The target is inositol monophosphatase from Sphingomonadaceae, possibly just one domain of it.

Target sequence: MSKIHLVFGGRVKDPRGLDFEDLGQIDVVGFFADYKAAEKAWRGAAQRTVDDAEMKYVVVHLHKLLEPELG

Starting nanobody, numbered sequentially along the chain: QVQLQESGGGLVQAGGSLRLTCALSERGLDNMLVGWFRQPPGKEREFVASLYAPKGRLHYTDSVKGRFTISRDNAENTLYLQMNSLKTEDTAVYYCAALRISTKGHIEFVFYWGQGTQVTVSS

The two are predicted to dock like this:
């Protein structure tokens, strides 16, 4: 699987976790082949929401989730 | 369990068009990140396009921008890939994929693949 990174985020119930309040309001920022591009997009999203402690963004190594070998 | 069934593949001349269809067995496109991947002959499977339904966010790999359009029909729980101006480089097995995000205590990612449909573009 070619490398692909997903950046997404949304409002979480607790800023210390990743339990999203409403999956219908998930903000999919984008898909990026290059990790540095994904990181830059993540930082931009985090900066846009810096005043909202309940908004959380993550980078997912999507290619690792898509590997044929399941654990 | 989500089942994915691709259809619409075939042989087409360069410059032509083809529309791929992905039927999902479970209603829930609104809570899934869905998309298309492809595996060209002798190459690794690569990302083509995706859609996150609640906000209508669309993403495309650079080589298909302006030629391919991903869309959905919530009433039929169906994802489409409209492929225009096809090139021989677009020859591949095309896969529909869905990613379910679960928040029961922790984030879990569950990924589903279709069986694939062959697209062959001849010059």
């Amino acid at each position: 699987m070619s490398k692909i990174h997903l950046v997404f985020g949304g409002r979480v119930k607790d800023p210390r976790g990743l339990d999203f309040e409403d999956l219908g309001q998930i903000d999919v920022v984008g898909f990026f082949a290059d990790y540095k591009a994904a990181e830059k997009a993540w930082r931009g999203a985090a900066q846009r929401t810096v005043d909202d402690a309940e908004m959380k963004y993550v980078v997912v190594h999507l290619h690792k989730l898509l590997e044929p070998e399941l654990g | 369990q989500v089942q994915l069934q691709e259809s619409g593949g075939g042989l087409v001349q360069a410059g032509g068009s083809l529309r791929l269809t992905c039927a999902l067995s479970e209603r829930g496109l609104d809570n899934m990140l869905v998309g298309w991947f492809r595996q060209p002959p002798g190459k690794e499977r690569e990302f083509v396009a995706s859609l996150y339904a609640p906000k209508g966010r669309l993403h495309y790999t650079d080589s298909v921008k302006g030629r391919f359009t991903i869309s959905r029909d919530n009433a039929e729980n169906t994802l489409y890939l409209q492929m225009n101006s096809l090139k021989t480089e677009d020859t591949a097995v095309y896969y529909c994929a869905a990613l379910r995000i679960s928040t029961k205590g922790h984030i879990e990612f569950v990924f589903y693949w279709g069986q694939g449909t062959q697209v062959t573009v001849s010059s």

All structures and changes in binding described here are predictions, not measurements.

The first variant of the binder is L33V+Y52W+T103Y+F109W. In CDR1, L33 touches target L6 and F31; in CDR2, Y52 lies against target I26 and V28 and hydrogen-bonds to the L23 backbone. In CDR3, T103 meets target D19 and F20, and F109 covers target F8, V60 and L65. This binder is predicted to roughly match its parent, the starting design. The tryptophans keep the old packing partners, while V33 loses target L6 and Y103 loses target F20.

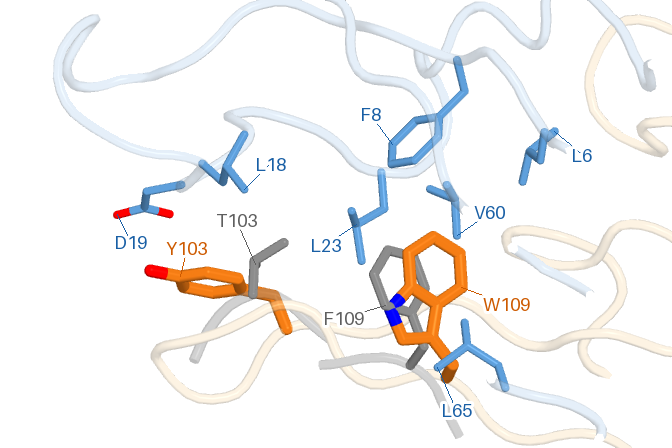
F109W and T103Y near target F8, D19, V60 and L65, with old side chains gray, new ones orange and target residues blue. The close-ups each come from a single predicted structure, whose polar contacts are dashed; the description keeps to bonds found in a majority of the models.

P54R+L99R replaces a CDR2 proline resting on target G24 and a CDR3 leucine grazing target L6 and L62. Once it is introduced, the modelled interaction weakens. No reliable pose emerges, though a charge among those leucines could be costly.

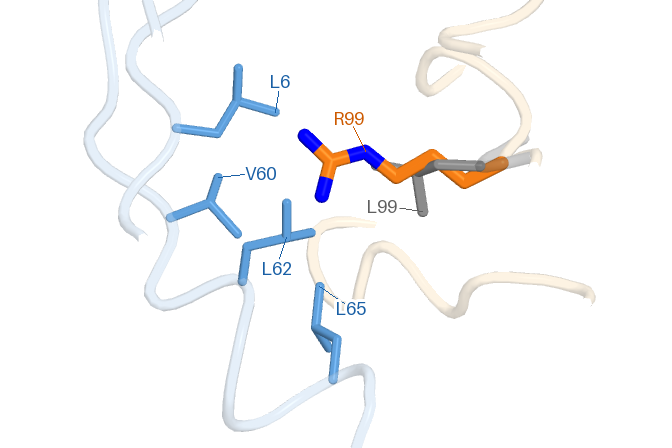
L99R, laid onto the parent's pose, near target L6, V60, L62 and L65.

L33I+Y52H returns to the side chains facing target L6 and F31 and the L23 to V28 stretch. Predicted affinity is about level with the parent's. I33 trades target L6 for V28, and H52 keeps the packing but drops the hydrogen bond, which suggests that bond is dispensable here.

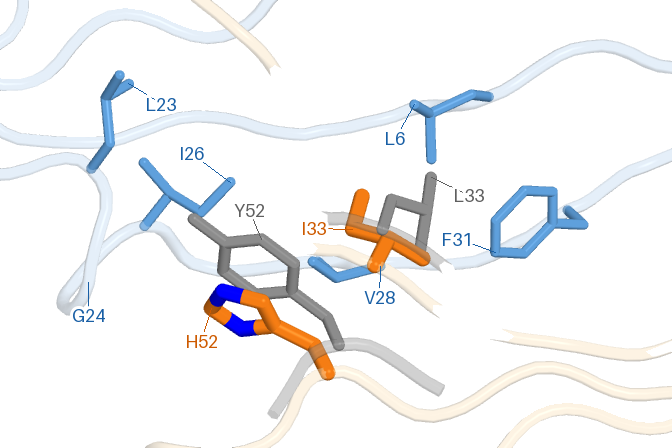
Y52H and L33I beside target L6, L23, I26, V28 and F31.

Next is K55H+R57W+H59V+I101K. In CDR2, K55 touches target Q25, R57 forms a salt bridge with target D27, and H59 lies along target V28 to F31, bonding to the V29 backbone. I101 in CDR3 brushes target F8 and L23. Under these substitutions, computed affinity falls sharply. The binding geometry is uncertain, but losing the salt bridge and putting lysine near hydrophobic residues are both plausible costs.

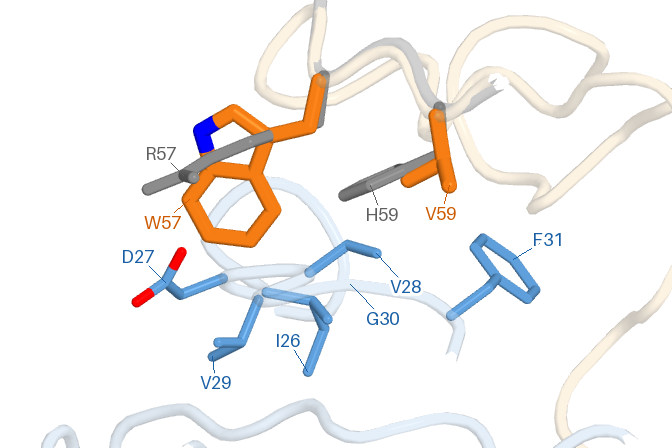
H59V and R57W, laid onto the parent's pose, along target I26 to F31.

S50K+K55Y changes the CDR2 serine against target F31 and the lysine against target Q25. The pair appears strongly detrimental to predicted binding. The binder cannot be placed with confidence; one possibility is that a charge sits poorly against the phenylalanine ring.

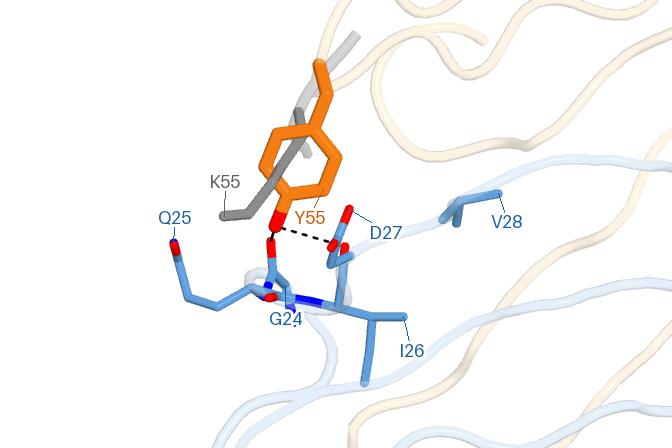
K55Y beside target G24 to V28.

S50E+P54E+R57Y+F111Y alters binder contacts with target F31, G24, D27 and, through CDR3's F111, L66. The modelled association seems to deteriorate badly. There is no dependable structure to inspect, but position 50 is again charged and the salt bridge again removed.

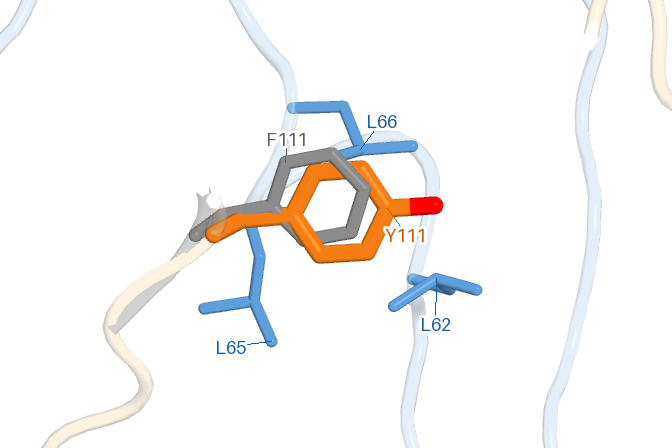
F111Y, laid onto the parent's pose, near target L62, L65 and L66.

L33Y+Y52F enlarges the leucine on target L6 and F31 and removes the hydroxyl from the tyrosine on target I26 and V28. This binder is predicted to underperform the parent. Its pose is unresolved, but since H52 managed without a hydrogen bond, crowding at position 33 is a reasonable suspect.

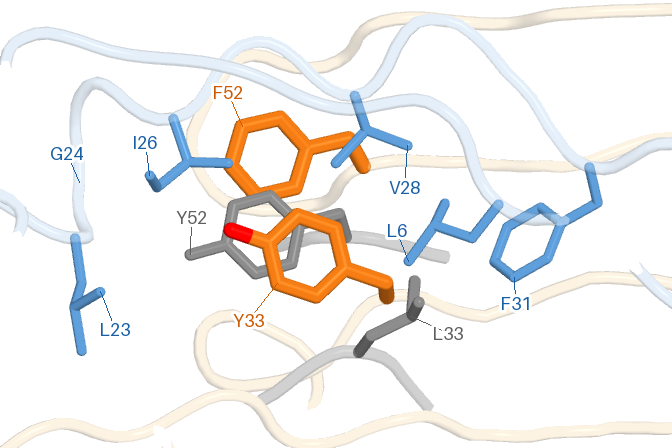
Y52F and L33Y near target L6, L23, I26, V28 and F31.

L33S+F109M changes that same leucine and the phenylalanine over target F8, V60 and L65. The computed interaction weakens, leaving no trustworthy pose. Serine may offer too little nonpolar surface at position 33.

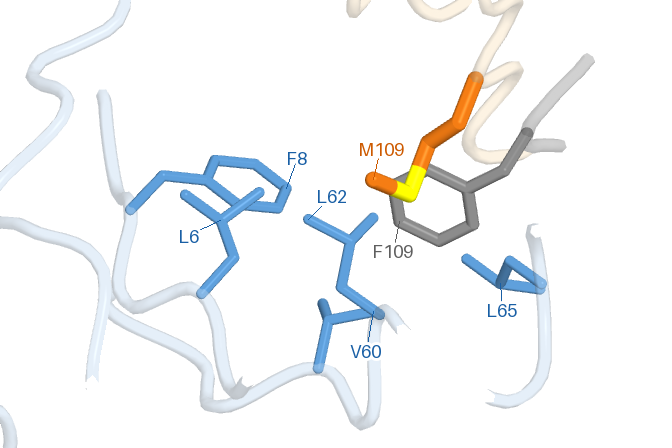
F109M near target L6, F8, V60, L62 and L65.

In V34L+P54K+T103E+F109L, CDR1's V34 has no stable target contact, while the others touch target G24, the D19 and F20 pair, and the F8 patch, respectively. Predicted affinity decreases relative to the parent. With no settled pose the cause is open, though glutamate could be repelled by target D19.

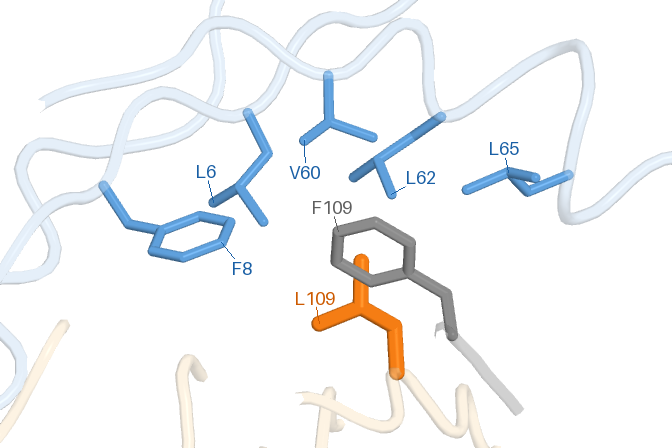
F109L near target L6, F8, V60, L62 and L65.

Y52E+F109L removes the aromatic rings facing target I26 and V28 and target F8, V60 and L65. Expected affinity goes down. The model offers no firm placement, but a carboxylate would be a poor partner for isoleucine and valine.

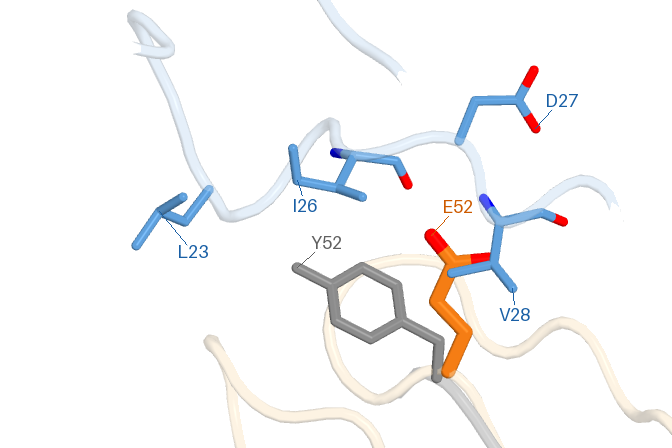
Y52E, laid onto the parent's pose, near target L23, I26, D27 and V28.

S50W+F109E changes the serine on target F31 and, again, the phenylalanine on the F8 patch. Together they appear inconsequential for predicted binding. W50 still meets target F31, so bulk is tolerable there. E109 makes no lasting contact, but binder T103 gains a backbone hydrogen bond with target F20 and packing on L23, which may compensate.

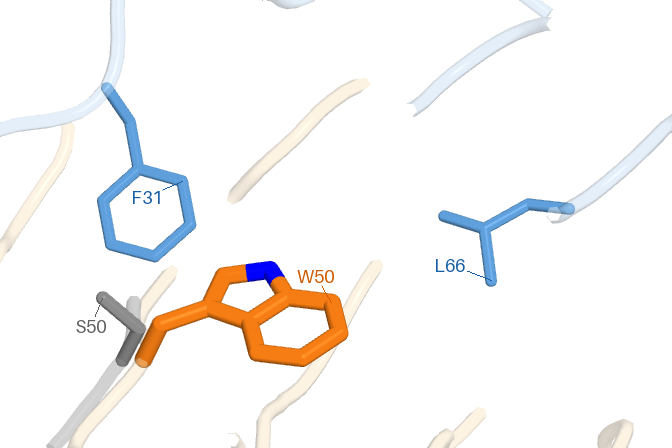
S50W with target F31 and L66.

L33F+Y52D+K55N+F109G replaces side chains touching target F31, I26, Q25 and F8, among others. The modelled association seems to deteriorate. No pose is convincing, although the variant shares a ring at 33 and an acid at 52 with earlier setbacks.

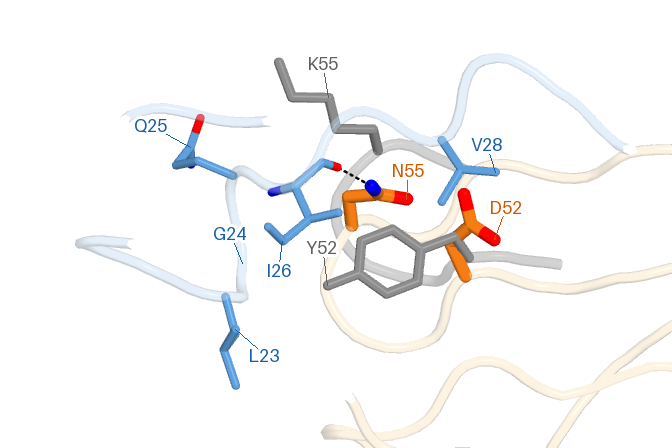
Y52D and K55N beside target L23 to I26 and V28.

I101L+I107L swaps two CDR3 isoleucines, the first skimming target F8 and L23, the second resting on target L18 and F20. This binder is predicted to match the parent, near enough. L101 still skims target L23 and L107 shifts to F8, so similar hydrophobic side chains seem to serve about equally.

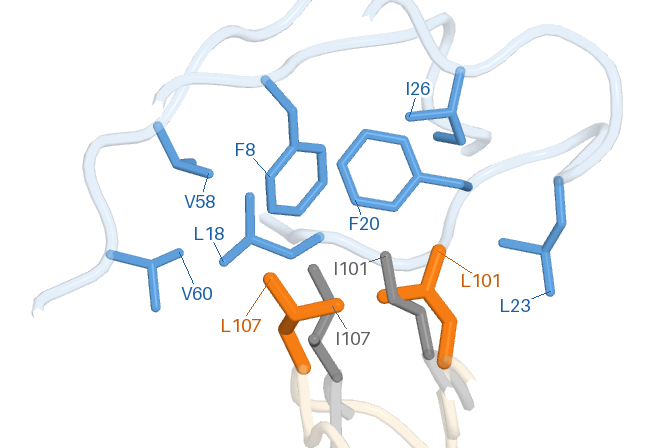
I107L and I101L among target F8, L18, F20 and L23.

Y52W+S102P+T103Y+K104R pairs the position facing target I26 and V28 with a CDR3 stretch in which only T103 steadily touches the target, at D19 and F20. Once it is introduced, the predicted interaction strengthens, and this becomes the parent.

W52 keeps the backbone bond to target L23 and adds packing on it. P102 lies against target L18 and F20 and makes a backbone hydrogen bond with F20, Y103 moves to target E21 and L23, and R104's backbone bonds to target D19. Proline may hold CDR3 in a shape that fits this loop. Y52W and T103Y brought no gain in the first variant, so context likely matters, but no substitution is isolated.

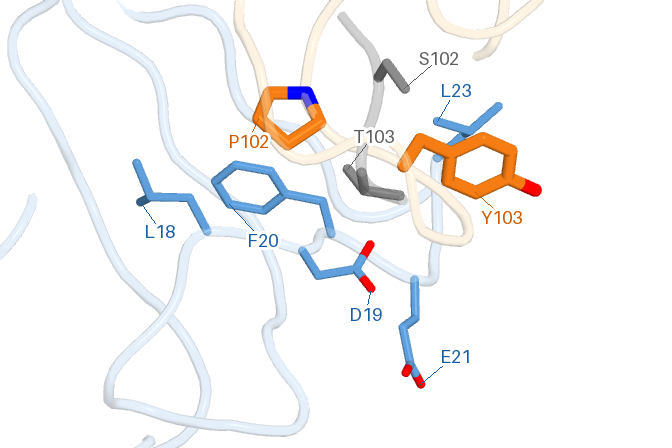
T103Y and S102P against the target loop from L18 to L23.

F109L+F111M changes two CDR3 rings: F109 now touches target F8, L18, V60 and L65, and F111 touches target L65 and L66. Computed affinity increases, and both substitutions are carried forward. L109 retains target F8 and V60, while M111 sits on target L62 and L65. Flexible methionine may fit the helical leucines better. F109L also occurred in two weaker variants, so it cannot be credited alone.

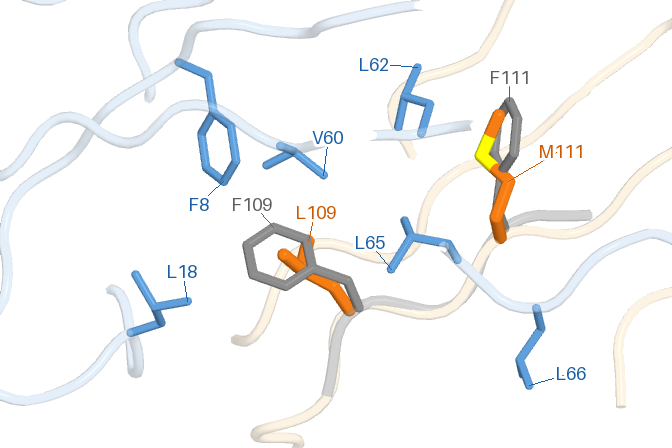
F109L and F111M near target F8, V60, L62, L65 and L66.

W52Q+I101W alters the tryptophan on target L23, I26 and V28 and the isoleucine now on target F8 and F20. Predicted affinity goes down. Q52 bonds to the target's I26 backbone but gives up its packing. W101 reaches those same hydrophobic residues while leaving F20, apparently an inadequate replacement.

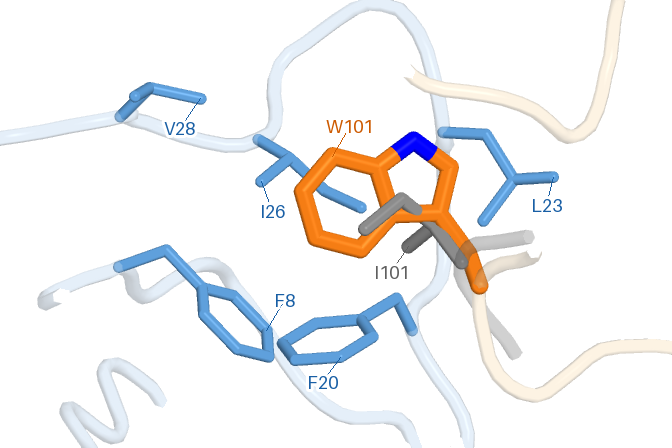
I101W among target F8, F20, L23, I26 and V28.

K55T+H59L changes the lysine now on target G24 and the histidine that packs against target V28 and V29 and bonds to their backbone. The pair appears beneficial to predicted binding and joins the parent. T55 stays on target G24, while L59 exchanges the hydrogen bonds for nonpolar contact with target V28 and F31. That may suit this hydrophobic strand, though threonine could contribute too.

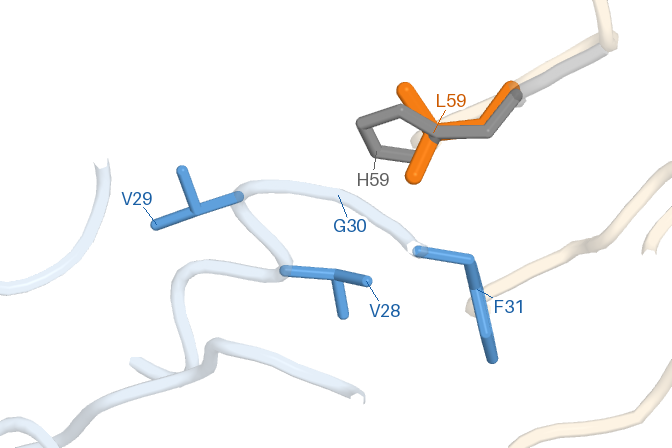
H59L beside target V28, V29, G30 and F31.

S50D+L99G changes the serine on target F31 and the leucine lightly touching target L6, L62 and L65. The modelled association seems to deteriorate severely. D50 puts a charge against target F31 and G99 loses contact, while binder L59, P102 and L109 let go of target F31, F20 and F8, respectively. Burying an acid and loosening CDR3 could both be responsible.

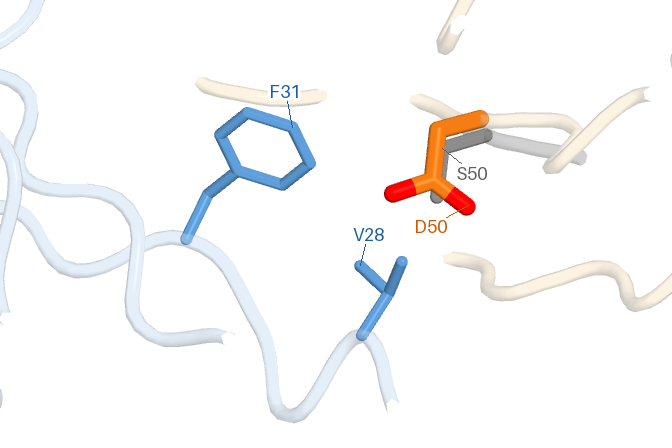
S50D near target V28 and F31.

In R57Y+L59N+Y103L+L109F, the parent's R57 bonds to the target's V28 backbone, L59 touches target V28 and F31, Y103 target E21 and L23, and L109 target F8 and V60. This binder is predicted to underperform the parent by a wide margin. Y57 hardly reaches the target, N59 replaces packing with a bond to the V28 backbone, and L103 loses target E21. F109 keeps the same partners, but binder P102 no longer packs against target L18 and F20. The damage probably comes from several places.

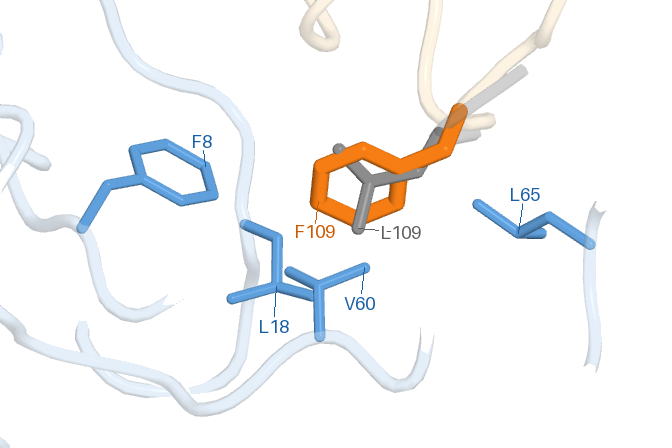
L109F near target F8, L18, V60 and L65.

The best design overall carries Y52W+K55T+H59L+S102P+T103Y+K104R+F109L+F111M. It is predicted to bind far better than the start, with moderate confidence in the modelled interface.

Final sequence: QVQLQESGGGLVQAGGSLRLTCALSERGLDNMLVGWFRQPPGKEREFVASLWAPTGRLLYTDSVKGRFTISRDNAENTLYLQMNSLKTEDTAVYYCAALRIPYRGHIELVMYWGQGTQVTVSS

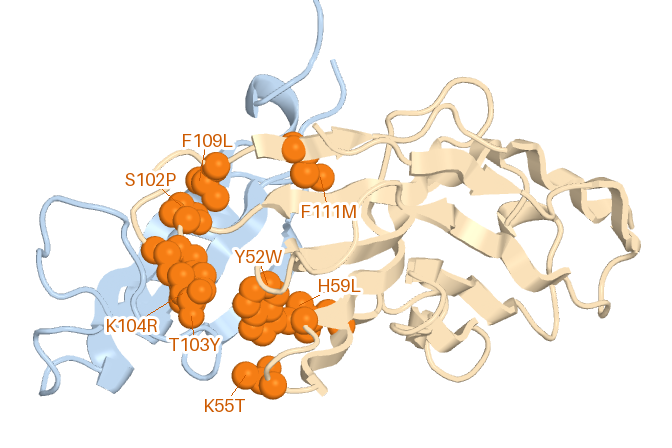
The final complex, with the target pale blue, the binder pale orange and side chains that differ from the start as orange spheres.

For this target, the predictions favor broad hydrophobic coverage edged with backbone hydrogen bonds. In CDR2, that means a ring at binder position 52 over target L23, I26 and V28, leucine at 59 against target V28 and F31, and arginine retained at 57. CDR3 does best with P102, Y103 and R104 following the target's L18 to L23 loop, an aliphatic residue at 101, and L109 and M111 covering target F8, V60, L62 and L65. A medium aliphatic side chain suits position 33, and framework F37 and F47 help cover target F31.

The predictions disfavor charge at binder position 50, acids or glutamine at 52, rings or serine at 33, and replacing P54, R57 or L99. Each of these was tested only alongside other substitutions, so they are best treated as patterns to watch.